The target is a tetrapyrrole biosynthesis glutamyl-tRNA reductase dimerisation domain-containing protein from unclassified Acidobacteriota.

Target sequence: MRASLRVESMGSCRVSGVTAARMLQEGFARVGRAEMVRLRRKLAMLDAQQRAIVEGVVAHVVEALAADAVRLLATQPEQHVVDSVVHVFGLSAGDGER

Starting minibinder sequence: SREALRKLKKAMKKSTLEGDPDAIRAVIKKAIPPLREDGGDGESPDEQERLVREVAEEAVKLIERRMRFFMRRFERLEEEEEEEEEDE

A model of the two together, with the target as the first chain:
């Protein structure tokens, strides 16, 4: 009985503020990549160096947009604040998005 | 909790406004090494540099549109918390 509760703590644990900050950062990066895919025809007109510049700009902007939220979550606010952010931004461990 | 959400909302609104074309152009300038050739037409940007800038700005605009979607969800959640927390 004792062992099963301890094994499950990693799989069903609440998301900490630090973990949520990381998930938010990764979620914003995913948004940036999705928009780059939408622009792939225009990106195909660029060479590899030019595409890397565009990717760098997108990554920079995505990181800047997330920076204040990531900083706030890193201060470890109350759990329900963390949960609200995870919910609002659709931050999930799996690809349950449809 | 309301304070943390309000700060987050305010921070994201500020980031959206600073994602305007002027801020994007500044980021692009810092990220792009000189694409211009020396001894050429230094007066007008190369067609390739212009294309890179236009594609990057379009991508950022699409990202900002997605962020406004999240902001609307965030405002809705904040309003619900205020209605529930008025007893506190």
């Amino acid at each position: 009985m004792r062992a099963s509760l301890r094994v499950e703590s990693m799989g069903s644990c609440r998301v900490s503020g630090v973990t949520a900050a990381r998930m938010l950062q990764e979620g914003f990066a995913r948004v940036g990549r999705a928009e780059m895919v939408r622009l792939r025809r225009k990106l195909a007109m660029l060479d590899a160096q030019q595409r890397a510049i565009v990717e760098g700009v997108v990554a920079h902007v995505v990181e800047a947009l997330a920076a204040d939220a990531v900083r706030l979550l890193a201060t470890q606010p109350e759990q329900h604040v963390v949960d609200s952010v995870v919910h609002v931004f659709g931050l999930s461990a799996g690809d349950g998005e449809r | 909790s309301r304070e943390a959400l309000r700060k987050l909302k305010k921070a994201m609104k500020k980031s959206t406004l600073e994602g305007d074309p002027d801020a994007i152009r500044a980021v692009i300038k810092k990220a792009i090494p000189p694409l211009r050739e020396d001894g050429g037409d230094g007066e007008s940007p190369d067609e390739q540099e212009r294309l890179v800038r236009e594609v990057a700005e379009e991508a950022v605009k699409l990202i900002e549109r997605r962020m406004r979607f999240f902001m609307r969800r965030f405002e809705r959640l904040e309003e619900e918390e205020e209605e529930e927390e008025e007893d506190e």

All structures and binding outcomes here are computed predictions, not measurements.

## Mutant 1

Q: What is the expected binding outcome of the binder mutations A31H/I63T/M67I?

A: Probably improved binding, so this mutant becomes the baseline. Binder A31 only grazes target V57, whereas the larger histidine lies against G56, V57 and H60. Binder T63 keeps target G32 but gives up E35, V58 and V62, and I67 stays on target F28. The histidine's reach may outweigh those losses, though no mutation is tested alone.

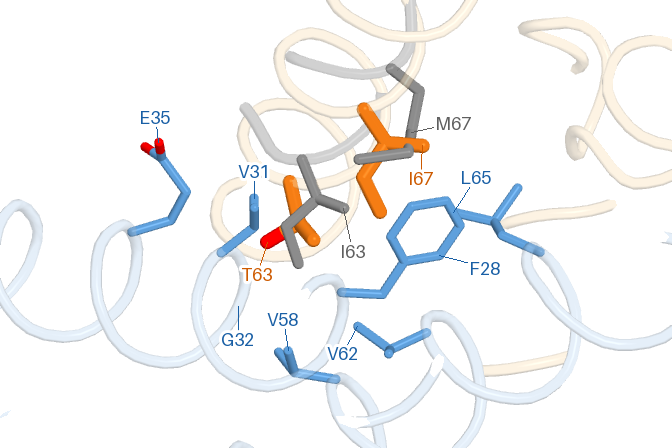
I63T/M67I near target F28, G32 and E35, with old side chains gray, new ones orange and target residues blue. The close-ups each come from a single predicted structure, whose polar contacts are dashed; a bond that most other predictions lack is treated as absent in the text.

## Mutant 2

Q: Is V52I/L62G a predicted gain, loss or neutral change for binding?

A: Neutral, and the baseline stays. Binder I52 meets target Q50 and I53 just as valine does. Removing the binder's L62 side chain sacrifices packing against target E35 and L39, which suggests that this packing is dispensable.

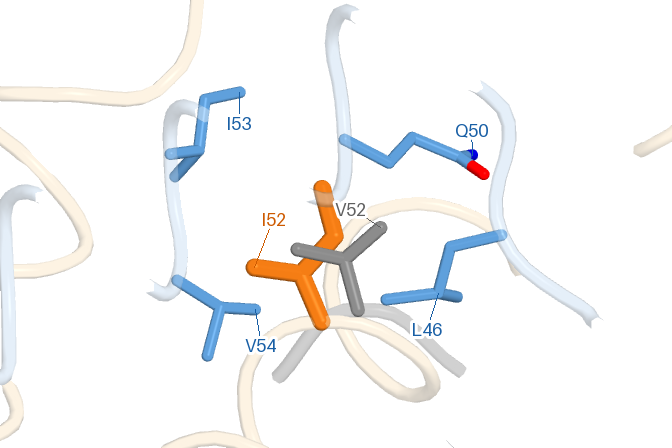
V52I beside target Q50 and I53.

## Mutant 3

Q: Is A4G/G19M/K30L/S44L likely to hurt the interaction?

A: No, it should help greatly, and it becomes the baseline. Binder G19 has no lasting contact, but methionine reaches from that loop to the hydrophobic target residues V61 and L65, a plausible source of the gain. Binder G4 and L30 only brush the target, and L44 makes no stable contact. Elsewhere, binder S1 gains backbone hydrogen bonds to target E78 and H80.

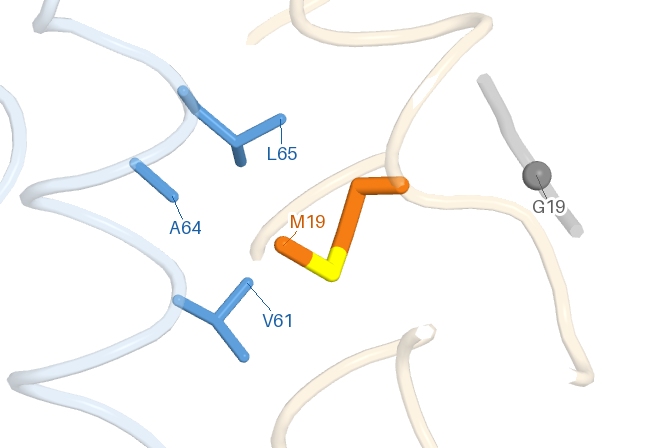
G19M near target V61, A64 and L65, with the old binder overlaid on the new pose.

## Mutant 4

Q: What is V27I/V55I expected to do to binding?

A: Probably little, so the baseline holds. In helix 2, binder I27 adds target V61 to valine's contacts with V57 and H60. In helix 3, binder I55 trades target L43 for K42 while keeping L46 and V54. Both swaps preserve a branched, hydrophobic side chain.

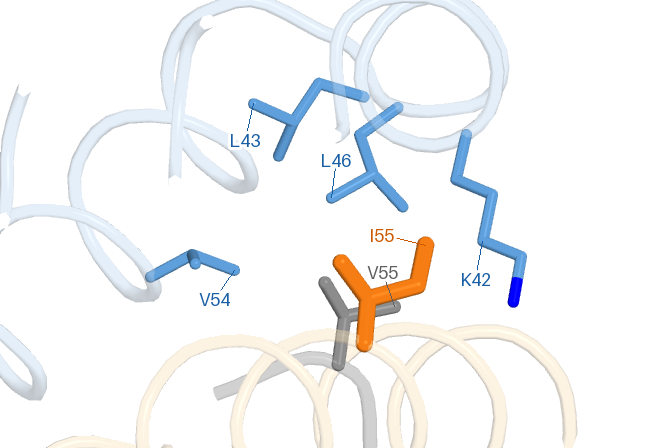
V55I among target K42, L43, L46 and V54.

## Mutant 5

Q: Gain, loss or neutral: what is the prediction for L51Y/L62K/T63Y?

A: A large loss, and the mutant is dropped. In the baseline, binder L51 rests on target M45 and L46, L62 on target E35 and L39, and T63 on target G32. The mutant cannot be placed reliably, so its contacts are unknown. Tyrosine may be too bulky for the close approach to that glycine.

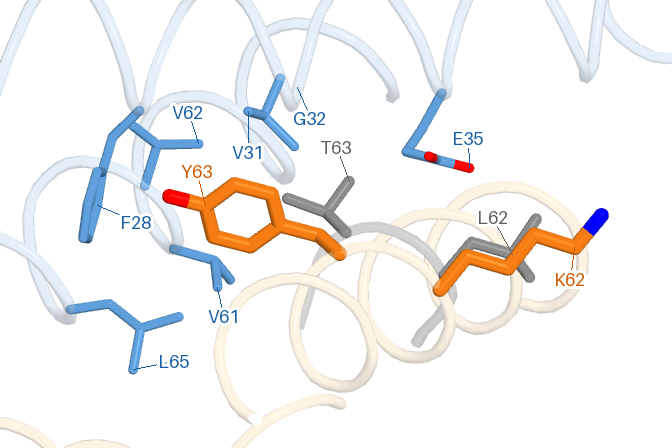
T63Y/L62K with target V31, G32 and E35.

## Mutant 6

Q: Could you say whether L5A/R66Y/F70S is likely to weaken binding?

A: Yes, it likely hurts badly, and the baseline stays. Shortening binder L5 loses target H80 and V81. Binder Y66 hydrogen-bonds to the backbone of target F89 but forfeits arginine's salt bridge to E35. Binder S70 keeps target F89 but loses the ring's contacts with V31 and V88. Lost packing and charge pairing could both contribute.

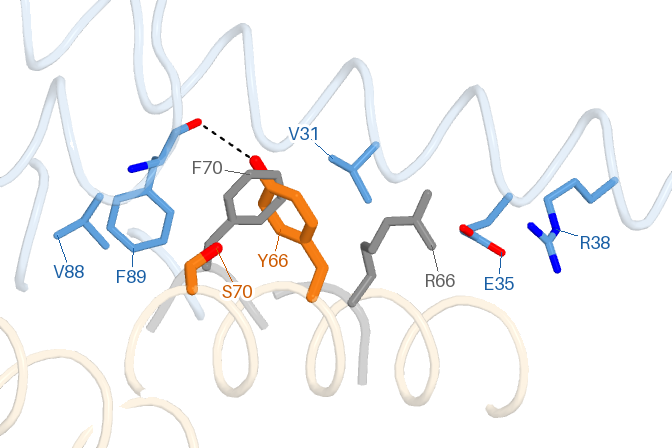
R66Y/F70S near target V31, E35, V88 and F89.

## Mutant 7

Q: What binding outcome is expected from A11I/V27S/L77H?

A: Probably much weaker binding, so it is discarded. Binder I11 extends from target D68 to A69 and L72. However, binder S27 exchanges packing on target V57 and H60 for a hydrogen bond to H60, and H77 loses leucine's hold on target S84 and H87. These polar replacements may cost more than the isoleucine adds.

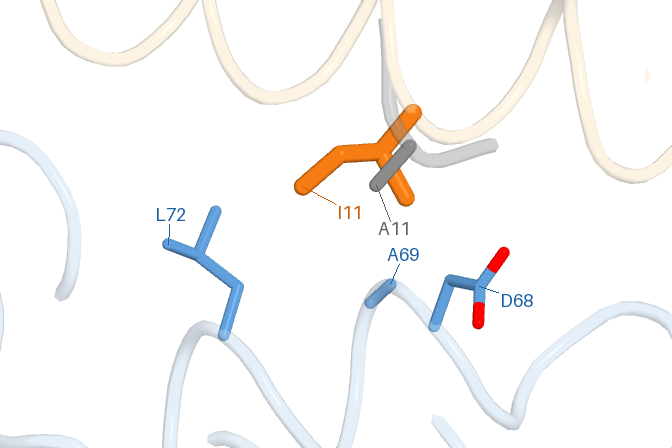
A11I beside target D68, A69 and L72.

## Mutant 8

Q: Should V27I/F70Q/L77F be labelled a gain, a loss or neutral?

A: A predicted gain, and the new baseline. Binder I27 again reaches target V61, while F77 keeps target S84 and trades H87 for V88. Binder Q70 retains only target F89, but binder M71 now meets target F28 and F89. Neighbours may thus make up for the ring removed from position 70.

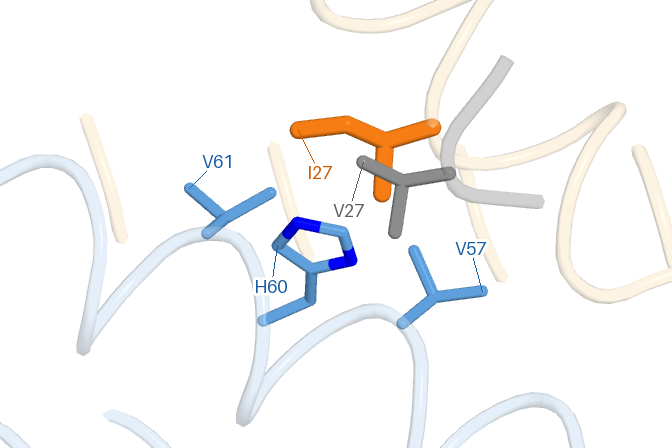
V27I beside target V57, H60 and V61.

## Mutant 9

Q: Would S1H/I27S/A59M be expected to harm the interaction?

A: Yes, severely, so the baseline holds. Binder H1 loses serine's backbone hydrogen bonds to target E78 and H80. Binder S27 hydrogen-bonds to target H60 but abandons V57 and V61. Binder M59 reaches target M36, L39 and L43 where alanine makes only glancing contact, yet neighbouring binder V55 and E58 lose packing, possibly through crowding.

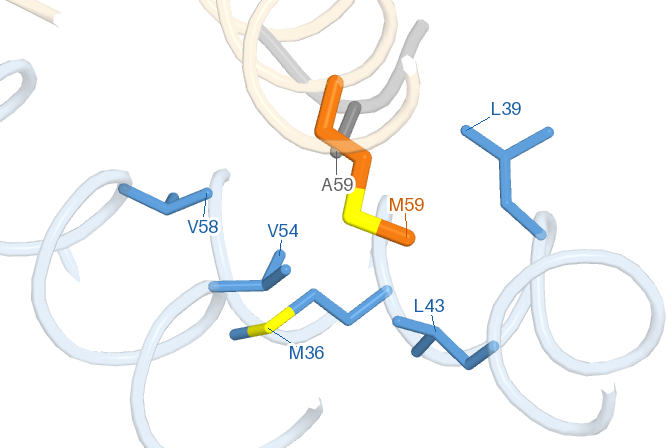
A59M among target M36, L39 and L43.

## Mutant 10

Q: How is binding expected to respond to T16V/Q48E/Q70A?

A: It probably falls sharply, and the mutations are dropped. Binder V16 sits more fully on target L65 than threonine does, E48 skims target Q50 as glutamine does, and A70 still touches target F89. These contacts do not explain the loss.

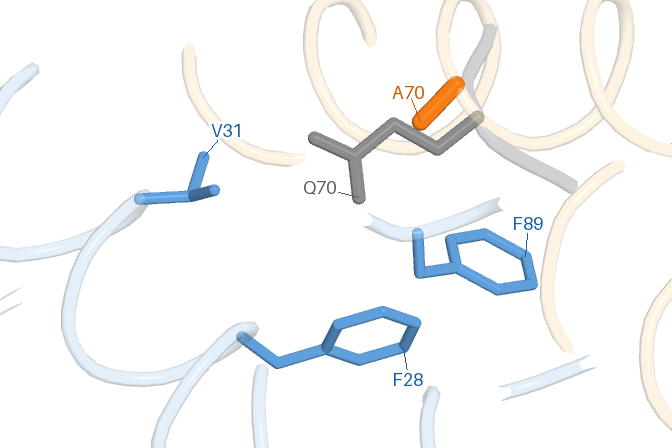
Q70A near target F28, V31 and F89.

## Mutant 11

Q: Is S15A/V60A a gain, a loss or neutral for binding?

A: A predicted gain, carried forward as the baseline. Binder A15 keeps serine's contact with target L65, while A60 reduces valine's packing on target V61 to a light touch. Alanine favors helices and suits a leucine neighbour better than serine does, which may help, but the contacts show no clear cause.

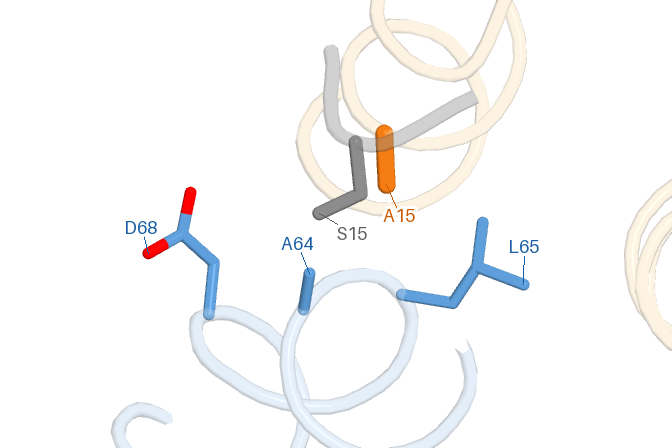
S15A beside target A64, L65 and D68.

## Mutant 12

Q: Is L35H/L62G likely to damage binding?

A: No, it probably stays about the same, and the baseline is kept. Neither leucine nor histidine at binder loop position 35 engages the target steadily. Binder G62 gives up most of leucine's contact with target E35, again at little apparent cost.

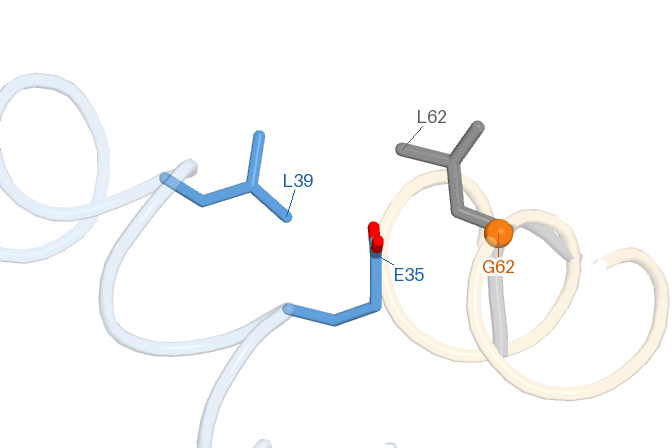
L62G near target E35 and L39.

## Mutant 13

Q: What is the expected effect of L8I/E64A/R73K?

A: Probably unchanged binding, so it is not adopted. Binder I8 keeps target L72 and L73 and swaps A69 for V85, remaining in hydrophobic surroundings. Binder A64 and K73 loosen contacts with target L65 and V88, respectively, suggesting that those contacts contribute little.

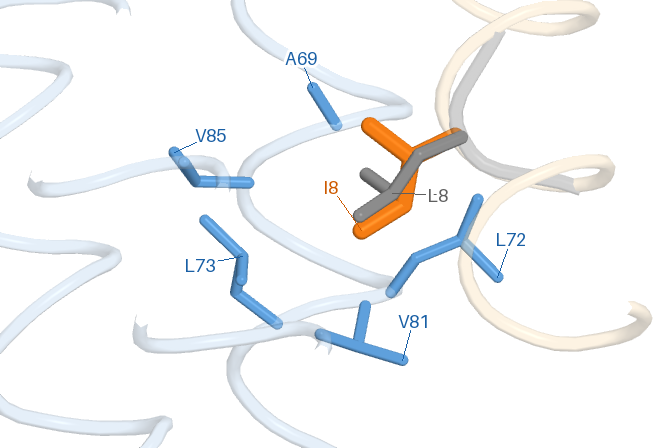
L8I among target A69, L72, L73 and V85.

## Mutant 14

Q: Which label fits H31S/A59F/L62H/R73L: gain, loss or neutral?

A: A large predicted loss, leaving the baseline in place. No trustworthy bound arrangement emerges, so explanations are tentative. Serine removes the binder H31 ring, which covers target G56 and V57 and hydrogen-bonds to H60. Phenylalanine may overfill the space between binder position 59 and target L39, V54 and V58.

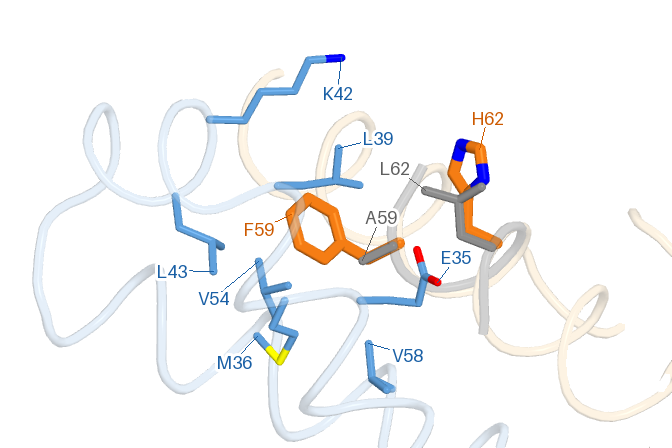
A59F/L62H with target E35, L39, V54 and V58.

## Mutant 15

Q: Can you tell whether L8I/V52I/E58D is likely to hurt?

A: The interaction probably holds steady, and the baseline remains. Binder D58, though shorter than glutamate, preserves the salt bridge to target K42 and the packing on L39. Binder I8 loses target A69, and I52 loses target L46 and I53, without an evident net penalty.

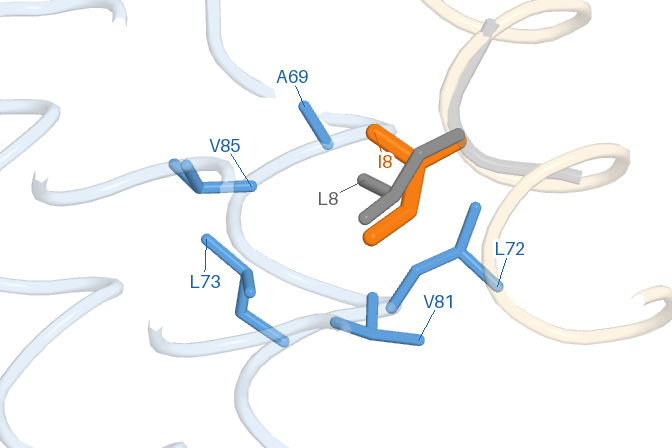
L8I beside target A69, L72 and L73.

## Mutant 16

Q: What should be expected of V52I/L62G/T63V?

A: Probably similar binding, so nothing is carried forward. Binder V63, close to threonine in size, shifts from target G32 to E35, which binder G62 largely releases. Binder I52 keeps target Q50 and I53 but loses L46. The hydroxyl at binder position 63 appears unnecessary.

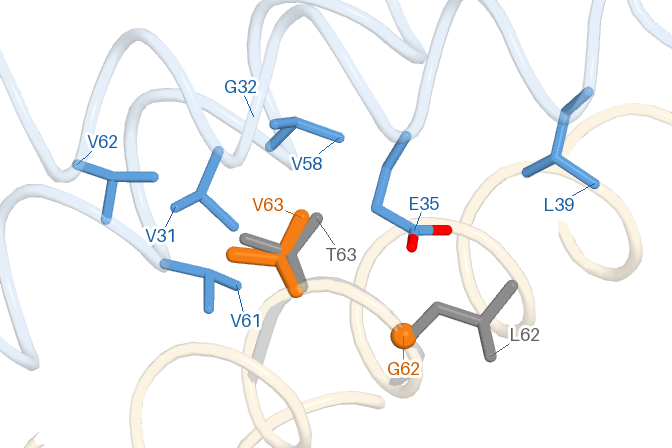
T63V/L62G near target G32, E35 and L39.

## Mutant 17

Q: Does E58K/L62D/E79D count as a gain, a loss or neutral?

A: Neutral in the prediction, and the baseline stands. Binder K58 loses the salt bridge to target K42 but still lies against L39. Binder D62 replaces leucine with a negative charge beside target E35, and binder position 79 remains uninvolved. Both unfavorable charge changes seem tolerated, perhaps because water screens them.

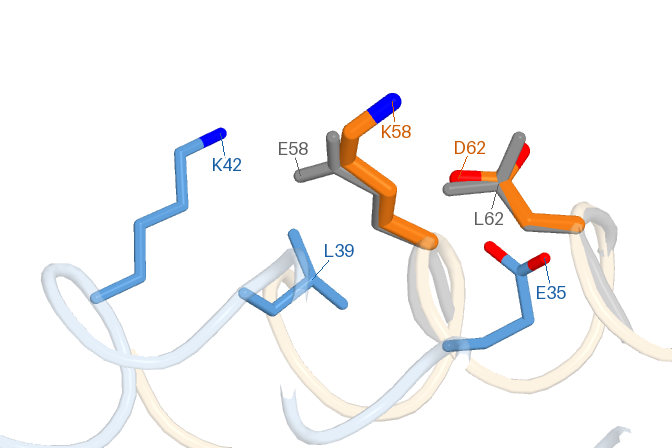
E58K/L62D beside target E35, L39 and K42.

## Mutant 18

Q: Is the interaction likely to suffer from L35H/V52I?

A: No, it is probably unaffected, and the baseline is retained. Binder position 35 still has no persistent contact, while I52 keeps target Q50 and loses L46 and I53. Binder R66 also loses its salt bridge to target E35, so that loss alone is unlikely to explain mutant 6.

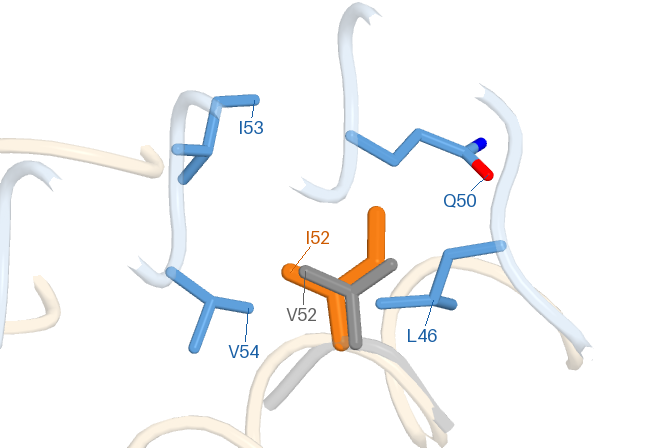
V52I near target L46, Q50 and I53.

## Mutant 19

Q: What is the likely binding outcome of R6K/Q48E/L51R?

A: Probably no real change, so the baseline stays. Binder position 6 remains off the interface, E48 loses glutamine's hydrogen bond to target Q50, and R51 keeps target L46 but not M45. Arginine's long stem may partly replace leucine. Tolerance of Q48E here points toward T16V or Q70A in mutant 10.

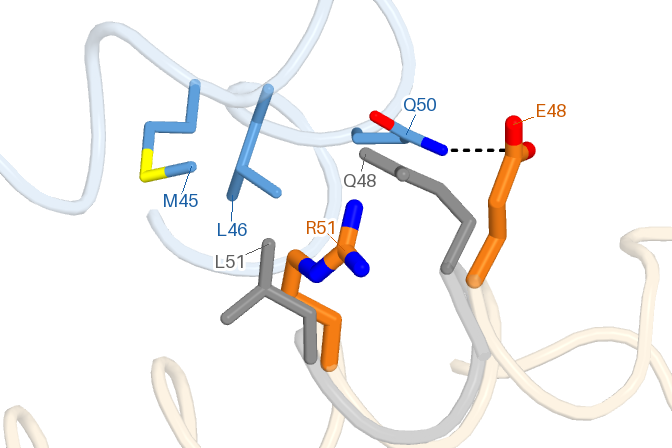
L51R/Q48E beside target M45, L46 and Q50.

## What the predictions favor

The best design is mutant 11, which also inherits the mutations of mutants 1, 3 and 8. It is predicted to bind far better than the start, with a confidently modelled interface.

Final sequence: SREGLRKLKKAMKKATLEMDPDAIRAIIKLHIPPLREDGGDGELPDEQERLVREVAEEAAKLTERRIRFQMRRFERFEEEEEEEEEDE

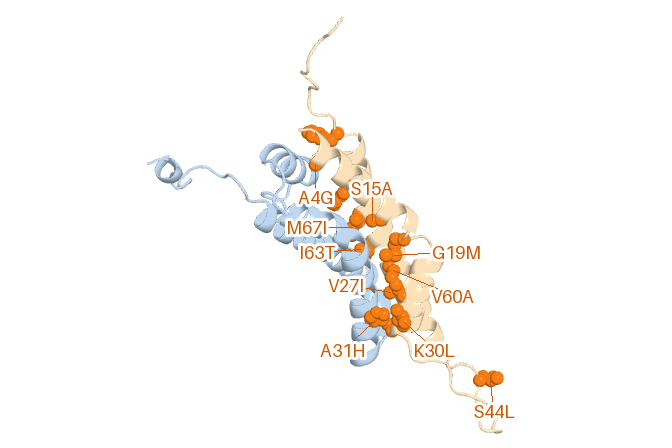
The final complex, with the target pale blue, the binder pale orange and side chains that differ from the start as orange spheres.

The predictions favor broad hydrophobic coverage of the target's helices, although individual roles are inferred from grouped mutations. Binder position 8 suits leucine or isoleucine against target L72 and L73. Binder A15, M19 and I27 cover the target's V57, V61 and L65 stripe, while H31 adds packing and a hydrogen bond to target H60. Binder V52, V55 and A56 provide compact nonpolar contacts around target I53 and V54. Larger binder residues I67, M71, F74 and F77 cover target F28, V88 and F89.

Binder positions 35 and 62 appear permissive, and salt bridges seem secondary. The predictions argue against serine at binder position 27, bulky residues at 59 or 63, and shrinking 70 to serine or alanine, since each appears only in mutants with much weaker computed binding.